Reading an antibody interface on PemK

A tyrosine sits in a loop of the growth inhibitor PemK from Rickettsieae, followed by glycine, lysine and proline. This loop and its surroundings offer an antibody Fv a mixture of rings, backbone groups and charges.

Target sequence: MDKIEIKKGDIVVCVLSGDYGKPRPAVVIQSNSLNKTLASILVCPITTYLINTAIYRLLLTPTELNGLKSQSCIMVDKINAISIDKIDTKIGKLSFDEIIELNKALKYCQDLD

Starting antibody: VH: QVQLVQSGAEVKKPGASVKVSCKGSGYIFRYSSVHWVRQAPGQRLEWIGEIIPINGTTYYNQKFKGRVTLTVDISASTAYMELSSLRSEDTAVYYCARIPDYDEDTNTFDVWGQGTLVTVSS VL: DVVMTQSPLSLPVTPGEPASISCRSSQSLLNIYGITALNWYLQKPGQSPQLLIYGASIRASGVPDRFSGSGSGTDFTLKISRVEAEDVGVYYCMQNSPGSATFGQGTKVEIK

Folding the sequences together gives this model.
């Protein structure tokens, strides 16, 4: 049985607290140096419920790389810590440009310089 | 192409049970909740319950609690609804419907099965 | 339990005219993410229901832009800007909060 290798920017399918058992896509935001040693992973959920604009709602267009099926956005303001065993599979990853925008949004949401 | 295909019509006597199947294709079955809805002749749509295949979690309309059992066979991409202690008022078309795989916030039934007529008669 | 109430229950229309259907819930449908799980379905004669609107106002894929949804909280409206013959059938609103779903009574739209 193979262990899923999880890296920042990976898009995974997982069950979050408060989702009533429903699996959903989420993006890994945790530092790669922590992913191998911690039993938990920091993620932000991805939703197909699109709103106009907000720095904390990053639009994602489906691509082969990210593995999404529909126009989506990252809920950057909804950071979750989940157990690694709540991750079912990896479906894709963010592009370099998408990671840059994610990092800007994370800094904004947490008031970091 | 996403499809839900249900088992054929059933005729049952009062007190019997019926088990309707719903086979999904064209999507990742384990990521999509399956809902069951019925419609008696000339009546509104009525929700029966939900099953989440990846973990087997179920939710039931209290009206049917104790008489309905929802199950899945993930390897066959098939959901089942079993309704027991049938009465004449259970005569209806029974539909399965899914929540889109990767849709966790809108809770929409984007694809429905063709319906299964269950007739309960003496 | 959430009760969904539609009006009118019967709506005869002339092709080319607008139509409007109201749906009210007994409690707010807004969740903590600011998402409203209010959906509209059309059941054409002899067919399974089909999704028209989700999230109160978002058209499903392939649904013509003559259909629009609006509303928030407890009061919702489906509008058809110009009814066509293919639009006949029964329209249902539905709430689908976690572990529960409730349909309105349905609104039968007919060409007169």
């Amino acid at each position: 049985m193979d262990k899923i290798e999880i890296k920042k920017g990976d898009i995974v399918v997982c069950v979050l607290s408060g989702d009533y058992g429903k699996p959903r896509p989420a993006v890994v935001i945790q530092s790669n140096s922590l992913n191998k040693t911690l039993a938990s992973i920091l993620v932000c959920p991805i939703t197909t419920y699109l709103i106009n604009t907000a720095i904390y709602r990053l639009l994602l267009t489906p691509t082969e790389l990210n593995g999404l099926k529909s126009q989506s956005c990252i809920m950057v303001d909804k950071i979750n810590a989940i157990s690694i065993d709540k991750i079912d599979t990896k479906i894709g990853k963010l592009s370099f440009d998408e990671i840059i925008e994610l990092n800007k949004a994370l800094k904004y949401c947490q008031d970091l310089d | 192409q996403v499809q839900l295909v249900q088992s054929g019509a059933e005729v049952k006597k009062p007190g019997a049970s019926v088990k309707v199947s719903c086979k999904g294709s064209g999507y990742i079955f384990r990521y999509s909740s399956v809902h069951w809805v019925r419609q008696a002749p000339g009546q509104r749509l009525e929700w029966i319950g939900e099953i989440i295949p990846i973990n087997g979690t179920t939710y039931y309309n209290q009206k049917f609690k104790g008489r309905v059992t929802l199950t899945v066979d993930i390897s066959a991409s098939t959901a089942y609804m079993e309704l027991s202690s049938l009465r004449s008022e259970d005569t209806a078309v029974y539909y399965c419907a899914r929540i889109p795989d990767y849709d966790e916030d809108t809770n929409t039934f984007d694809v429905w099965g063709q319906g299964t007529l269950v007739t309960v008669s003496s | 339990d959430v009760v969904m109430t539609q009006s009118p229950l019967s709506l005869p229309v002339t092709p080319g005219e607008p139509a409007s259907i109201s749906c009210r819930s007994s409690q707010s449908l807004l969740n903590i993410y600011g998402i409203t799980a209010l959906n509209w379905y059309l059941q054409k004669p002899g067919q399974s229901p089909q999704l028209l609107i989700y999230g109160a106002s978002i058209r499903a894929s392939g649904v013509p832009d003559r259909f629009s949804g609006s509303g928030s909280g407890t009061d919702f409206t489906l509008k058809i800007s110009r009814v066509e013959a293919e639009d006949v059938g029964v329209y249902y609103c539905m709430q689908n909060s976690p572990g529960s779903a409730t349909f309105g009574q349905g609104t039968k739209v007919e060409i007169k």

All structures and outcomes here are computed predictions, and none comes from an experiment. Numbering runs sequentially along each chain. Each variant is built from the best design so far, called the working design, and compared with it.

1. Problem: Light-chain I58, in CDR-L2, rests against target Y49. What does I58T do? Solution: The modelled interaction stays about the same, and the substitution is not kept. Threonine only grazes target I51, which suggests that this packing is dispensable.

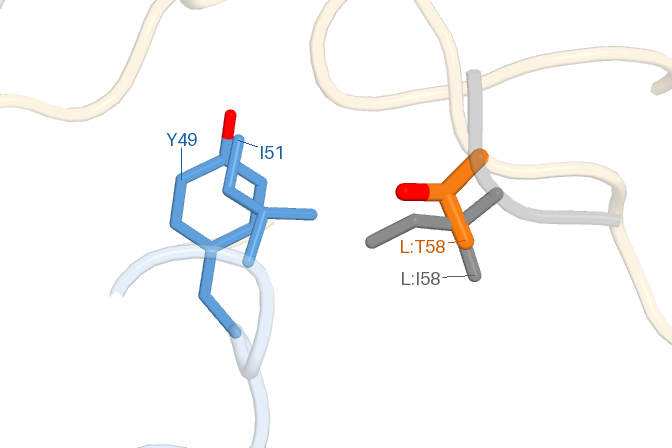
Light-chain I58T is shown with the old side chain gray, the new one orange, and target Y49 and I51 blue. Each close-up shows one of several predicted models, with close polar atoms joined by dashes; the text counts only contacts that most of the models share.

2. Problem: Heavy-chain N55 in CDR-H2 hydrogen-bonds to the backbone of target G21, and light-chain P98 in CDR-L3 lies against target Y20. How does N55L/P98I fare? Solution: The modelled interaction gets far weaker, and the pair is dropped. No reliable pose emerges, so contacts cannot show which substitution is responsible.

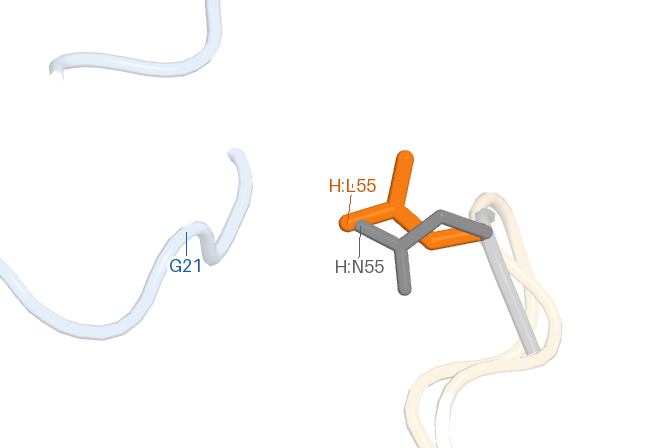
Heavy-chain N55L appears with target G21.

3. Problem: In CDR-H1, heavy-chain R30 forms a salt bridge with target D88, while heavy-chain Y31 hydrogen-bonds to it and touches target V13, P23 and D88. What follows from R30S/Y31H? Solution: A weaker modelled interaction leaves the working design in place. Neither new residue holds a steady contact, and CDR-H3 contacts with target K69 disappear. The smaller side chains probably fall short of this patch.

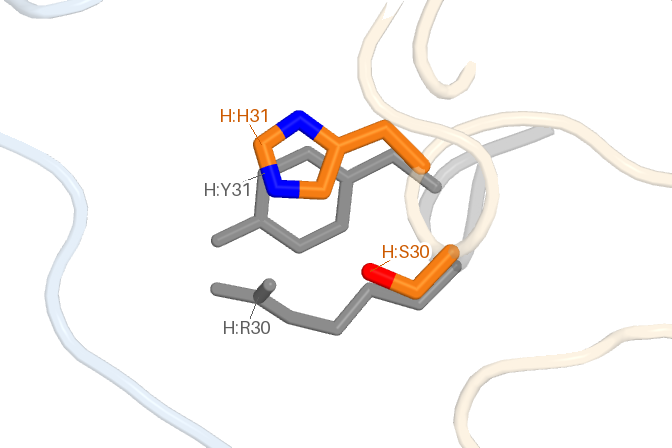
Heavy-chain R30S/Y31H is shown with the old binder laid onto the new pose.

4. Problem: Heavy-chain S33 in CDR-H1 brushes target K22, and heavy-chain Y102 in CDR-H3 nestles against target V13, P25, K69 and I91. What happens with S33Y/Y102T? Solution: The modelled interaction becomes much weaker, and both original residues stay. The antibody cannot be placed with confidence. Losing a ring from a largely nonpolar patch could explain this, as could crowding at position 33.

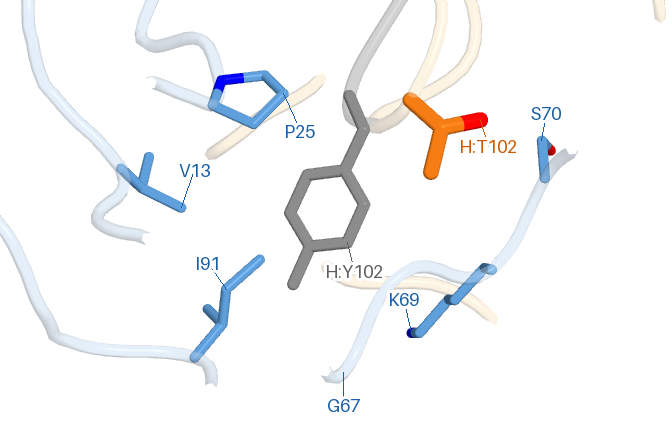
Heavy-chain Y102T is drawn with target V13, P25, G67, K69, S70 and I91.

5. Problem: Heavy-chain D101 in CDR-H3 makes a salt bridge with target K69, and light-chain G34 in CDR-L1 skims target Y49. What is the effect of D101A/G34L? Solution: The modelled interaction holds about level, and the pair is not adopted. Alanine loses the bridge and leucine still only skims Y49, so the bridge appears to contribute little.

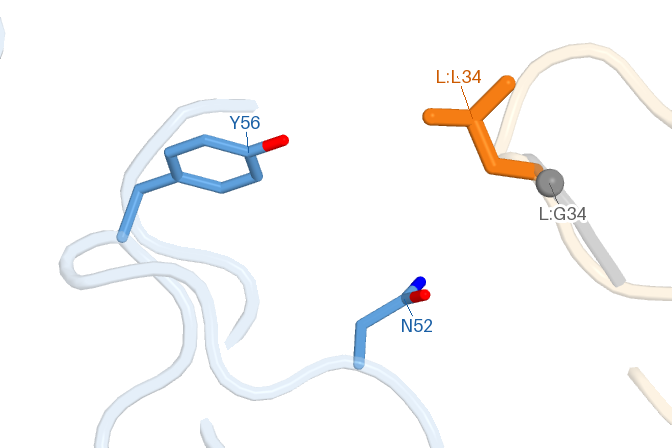
Light-chain G34L appears with target N52 and Y56.

6. Problem: In CDR-H2, heavy-chain I52 leans on target G21 and K22, and heavy-chain I54 on target P23 and D88. How does I52N/I54D compare? Solution: It makes the modelled interaction far weaker and is discarded. No dependable pose results. Plausibly, polar groups replace the hydrocarbon packing poorly, and target D88 may repel the aspartate.

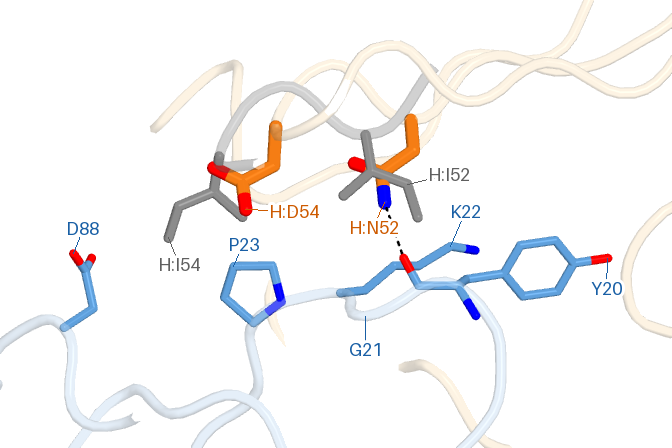
Heavy-chain I52N/I54D is drawn with target Y20, G21, K22, P23 and D88.

7. Problem: Heavy-chain R30 and Y31 both engage target D88, with the ring also meeting target V13 and P23. What does R30M/Y31K bring? Solution: The modelled interaction is much weaker, so the working design stands. The pose is too uncertain to read. Lysine could in principle pair with D88, but this combination apparently cannot replace the original pair.

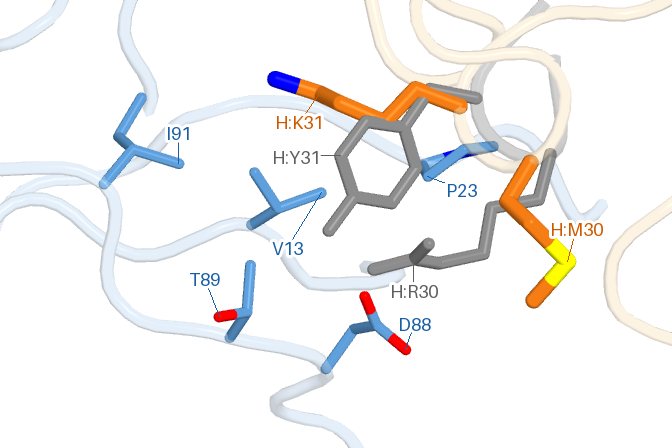
Heavy-chain R30M/Y31K is laid onto the earlier pose beside target V13, P23, D88, T89 and I91.

8. Problem: Light-chain G34 hardly reaches target Y49, while light-chain P98 rests on target Y20. What comes of G34D/P98D? Solution: The modelled interaction gets stronger, and this becomes the working design. D34 forms salt bridges with target R57 and K78, despite the like charge of target D77 nearby. D98 touches and hydrogen-bonds to Y20, and light-chain Y33 gains packing against target D19 and R24. Charge pairing is a likely contributor, though the substitutions arrive together.

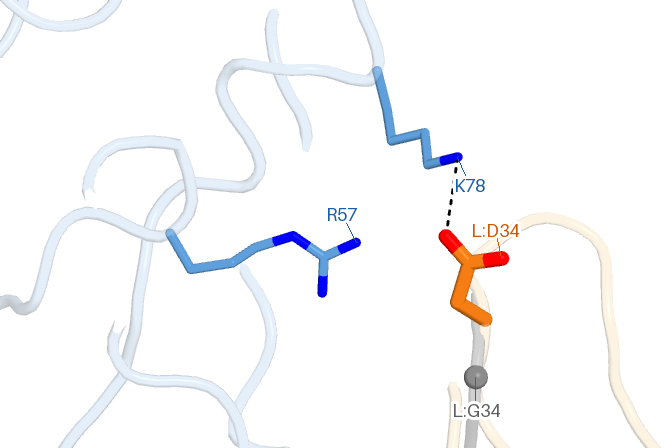
Light-chain G34D is shown with target R57 and K78.

9. Problem: Heavy-chain Y31 hydrogen-bonds to target D88, and light-chain I58 now touches target Y49 and I51. Where does Y31F/I58T lead? Solution: It gives a weaker modelled interaction and is set aside. Phenylalanine meets target V13 and T89 without bonding to D88, threonine grazes Y49, and light-chain D98 loses target Y20. Since I58T alone makes little difference in variant 1, the missing tyrosine hydroxyl is the likelier cause.

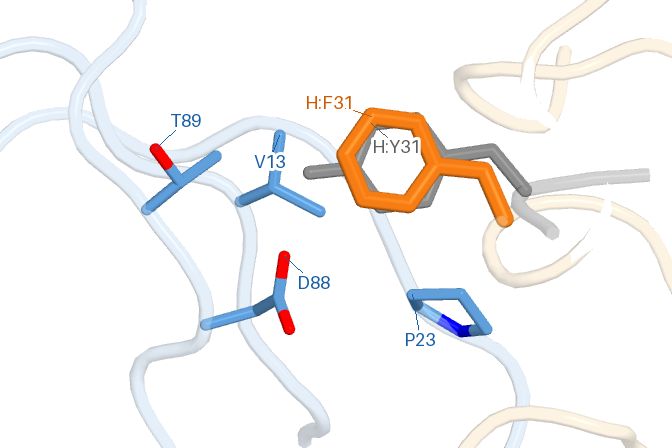
Heavy-chain Y31F appears with target V13, P23, D88 and T89.

10. Problem: Heavy-chain T108 in CDR-H3 has no lasting contact with the target. What does T108G do? Solution: The modelled interaction strengthens, and the substitution is carried forward. Glycine makes no steady contact either, but heavy-chain Y102 gains packing against target R24. Target K22 trades its bonds to heavy-chain E50 and N107 for packing with heavy-chain I99 and a backbone hydrogen bond with heavy-chain T106. Glycine's flexibility may let the loop settle differently.

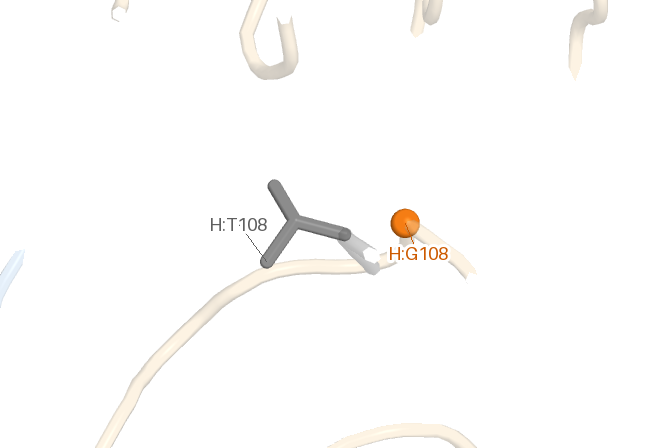
Heavy-chain T108G is shown with no target residue near enough to draw.

11. Problem: Heavy-chain T106 has that backbone bond to target K22, and light-chain T36 in CDR-L1 brushes target Y49. How does T106I/T36Y perform? Solution: Both join the working design, because the modelled interaction gets stronger. Isoleucine merely grazes K22, tyrosine has no steady target partner, and heavy-chain N55 and Y59 lose hydrogen bonds to the target backbone. The contacts do not explain the gain.

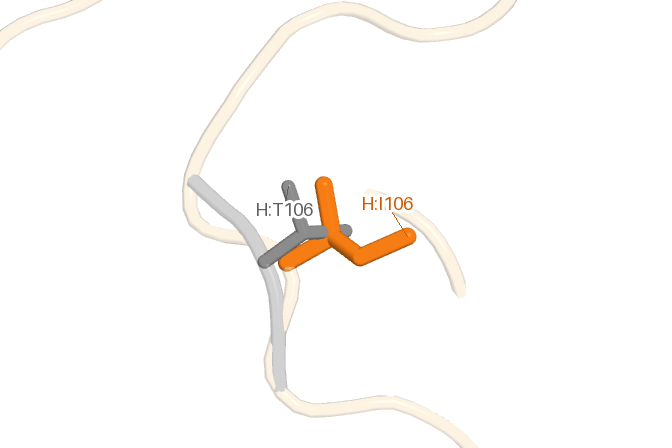
Heavy-chain T106I is shown with no target residue in drawing range.

12. Problem: Heavy-chain D105 in CDR-H3 forms a salt bridge with target R24, touches and hydrogen-bonds to target T47, and makes a backbone hydrogen bond with target T48. What about D105P? Solution: The modelled interaction weakens sharply, and aspartate stays. Proline simply rests on T48, while contacts shift in all three heavy-chain loops. It has neither a carboxylate nor a backbone NH, so losing the polar network is the probable cost, perhaps along with loop distortion.

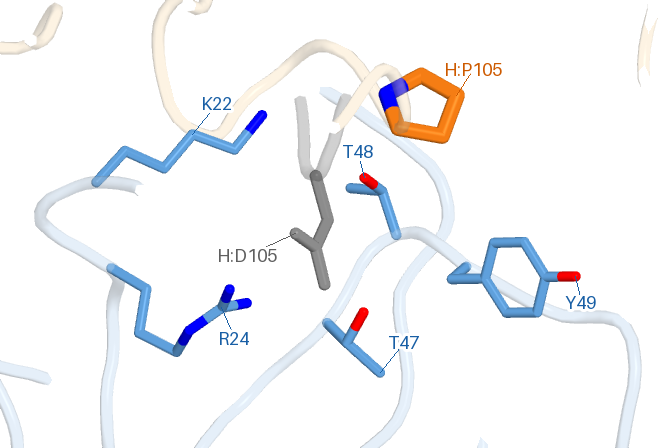
Heavy-chain D105P is drawn with target K22, R24, T47, T48 and Y49.

13. Problem: Heavy-chain R30 pairs with target D88. What changes with R30K? Solution: The modelled interaction is essentially unchanged, and arginine is retained. Lysine makes no steady contact, and heavy-chain I54 loses target P23. This salt bridge seems expendable, which points toward Y31 in variants 3 and 7, although those also remove the positive charge at position 30.

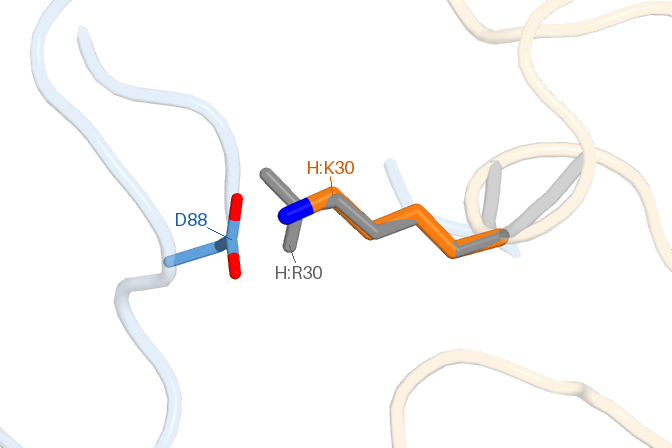
Heavy-chain R30K appears with target D88.

14. Problem: Heavy-chain E50 in CDR-H2 now just skims target Y20, as heavy-chain I106 does target K22. What results from E50Y/I106Y? Solution: The modelled interaction gets weaker, and neither is kept. Y50 hydrogen-bonds to the Y20 backbone and Y106 still only skims K22, while heavy-chain Y59 loses its packing against Y20. The added bulk may displace a useful neighbor.

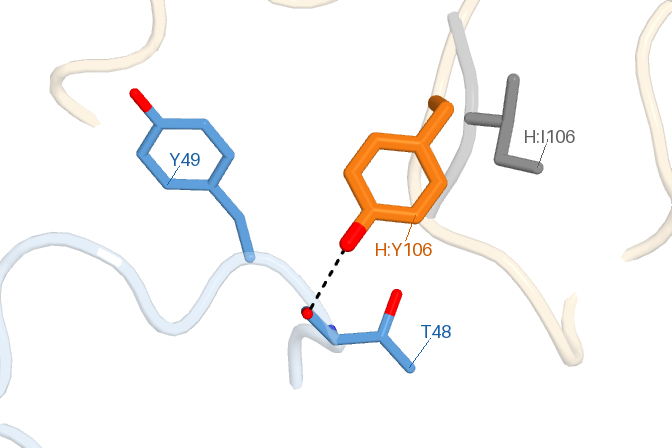
Heavy-chain I106Y is shown with target T48 and Y49.

15. Problem: Heavy-chain Y59 in CDR-H2 lies against target Y20, and heavy-chain I99 in CDR-H3 against target K22. How does Y59Q/I99L turn out? Solution: With a weaker modelled interaction, it is left behind. Leucine touches both Y20 and K22, but glutamine holds no steady contact, and heavy-chain Y31 loses packing against target D88. The lost ring may be responsible, though neither substitution is tested alone.

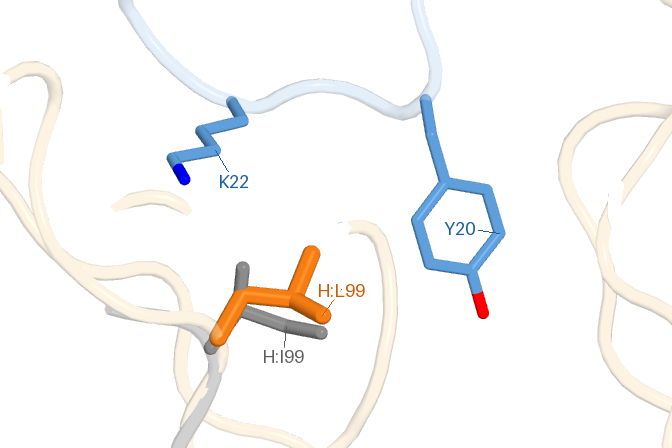
Heavy-chain I99L is drawn with target Y20 and K22.

16. Problem: Light-chain I32 in CDR-L1 makes a backbone hydrogen bond to target K78, and light-chain D98 now only brushes target Y20. What does I32S/D98P do? Solution: The modelled interaction remains much the same, and the working design is kept. Serine preserves the bond, as expected for a backbone contact, and proline settles against Y20. This hints that G34D matters more than P98D in variant 8.

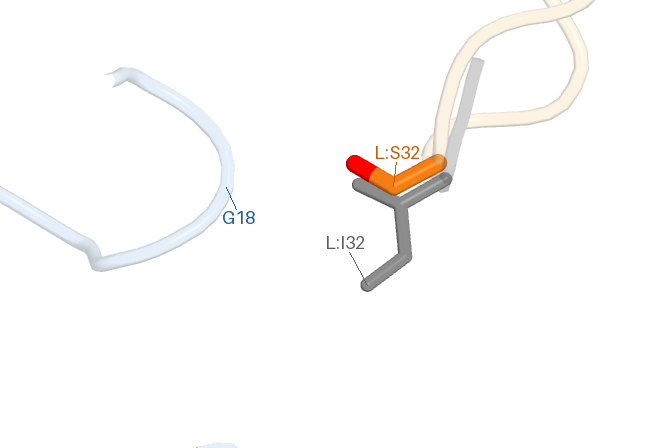
Light-chain I32S appears with target G18.

The best design overall is variant 11, carrying heavy-chain T106I/T108G and light-chain G34D/T36Y/P98D. Its modelled interaction is far stronger than that of the starting antibody, and its interface is predicted with confidence.

Final antibody: VH: QVQLVQSGAEVKKPGASVKVSCKGSGYIFRYSSVHWVRQAPGQRLEWIGEIIPINGTTYYNQKFKGRVTLTVDISASTAYMELSSLRSEDTAVYYCARIPDYDEDINGFDVWGQGTLVTVSS VL: DVVMTQSPLSLPVTPGEPASISCRSSQSLLNIYDIYALNWYLQKPGQSPQLLIYGASIRASGVPDRFSGSGSGTDFTLKISRVEAEDVGVYYCMQNSDGSATFGQGTKVEIK

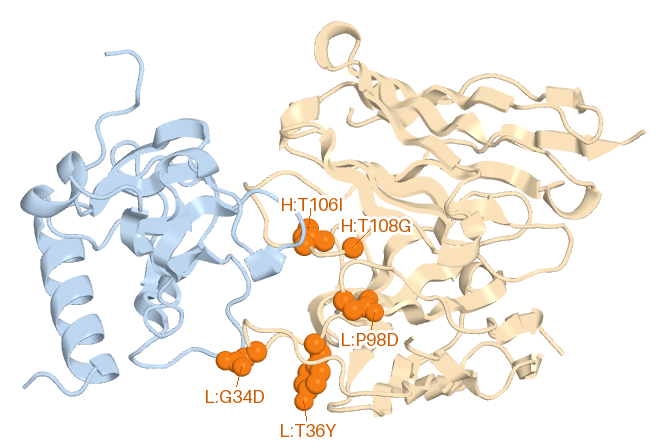
The final complex shows the target in pale blue, the binder in pale orange, and side chains that differ from the start as orange spheres.

Against PemK, the predictions favor aspartate at heavy-chain 105, facing target R24 and T47, and probably at light-chain 34, facing target R57 and K78. They also appear to favor tyrosine at heavy-chain 31, for its hydrogen bond to target D88. Paired substitutions give less direct support for heavy-chain Y102 on the nonpolar patch, heavy-chain Y59 against target Y20, and heavy-chain I52 and I54 along the target loop. Light-chain Y33 makes broad contact but is never varied. Glycine is favored at heavy-chain 108 despite having no steady target contact, and heavy-chain I106 and light-chain Y36 are favored as a pair.

The predictions disfavor proline at heavy-chain 105, polar replacements for both CDR-H2 isoleucines, and tyrosines added together at heavy-chain 50 and 106. They leave more freedom at light-chain 32 and 58, and place little weight on the salt bridges from heavy-chain 30 and 101.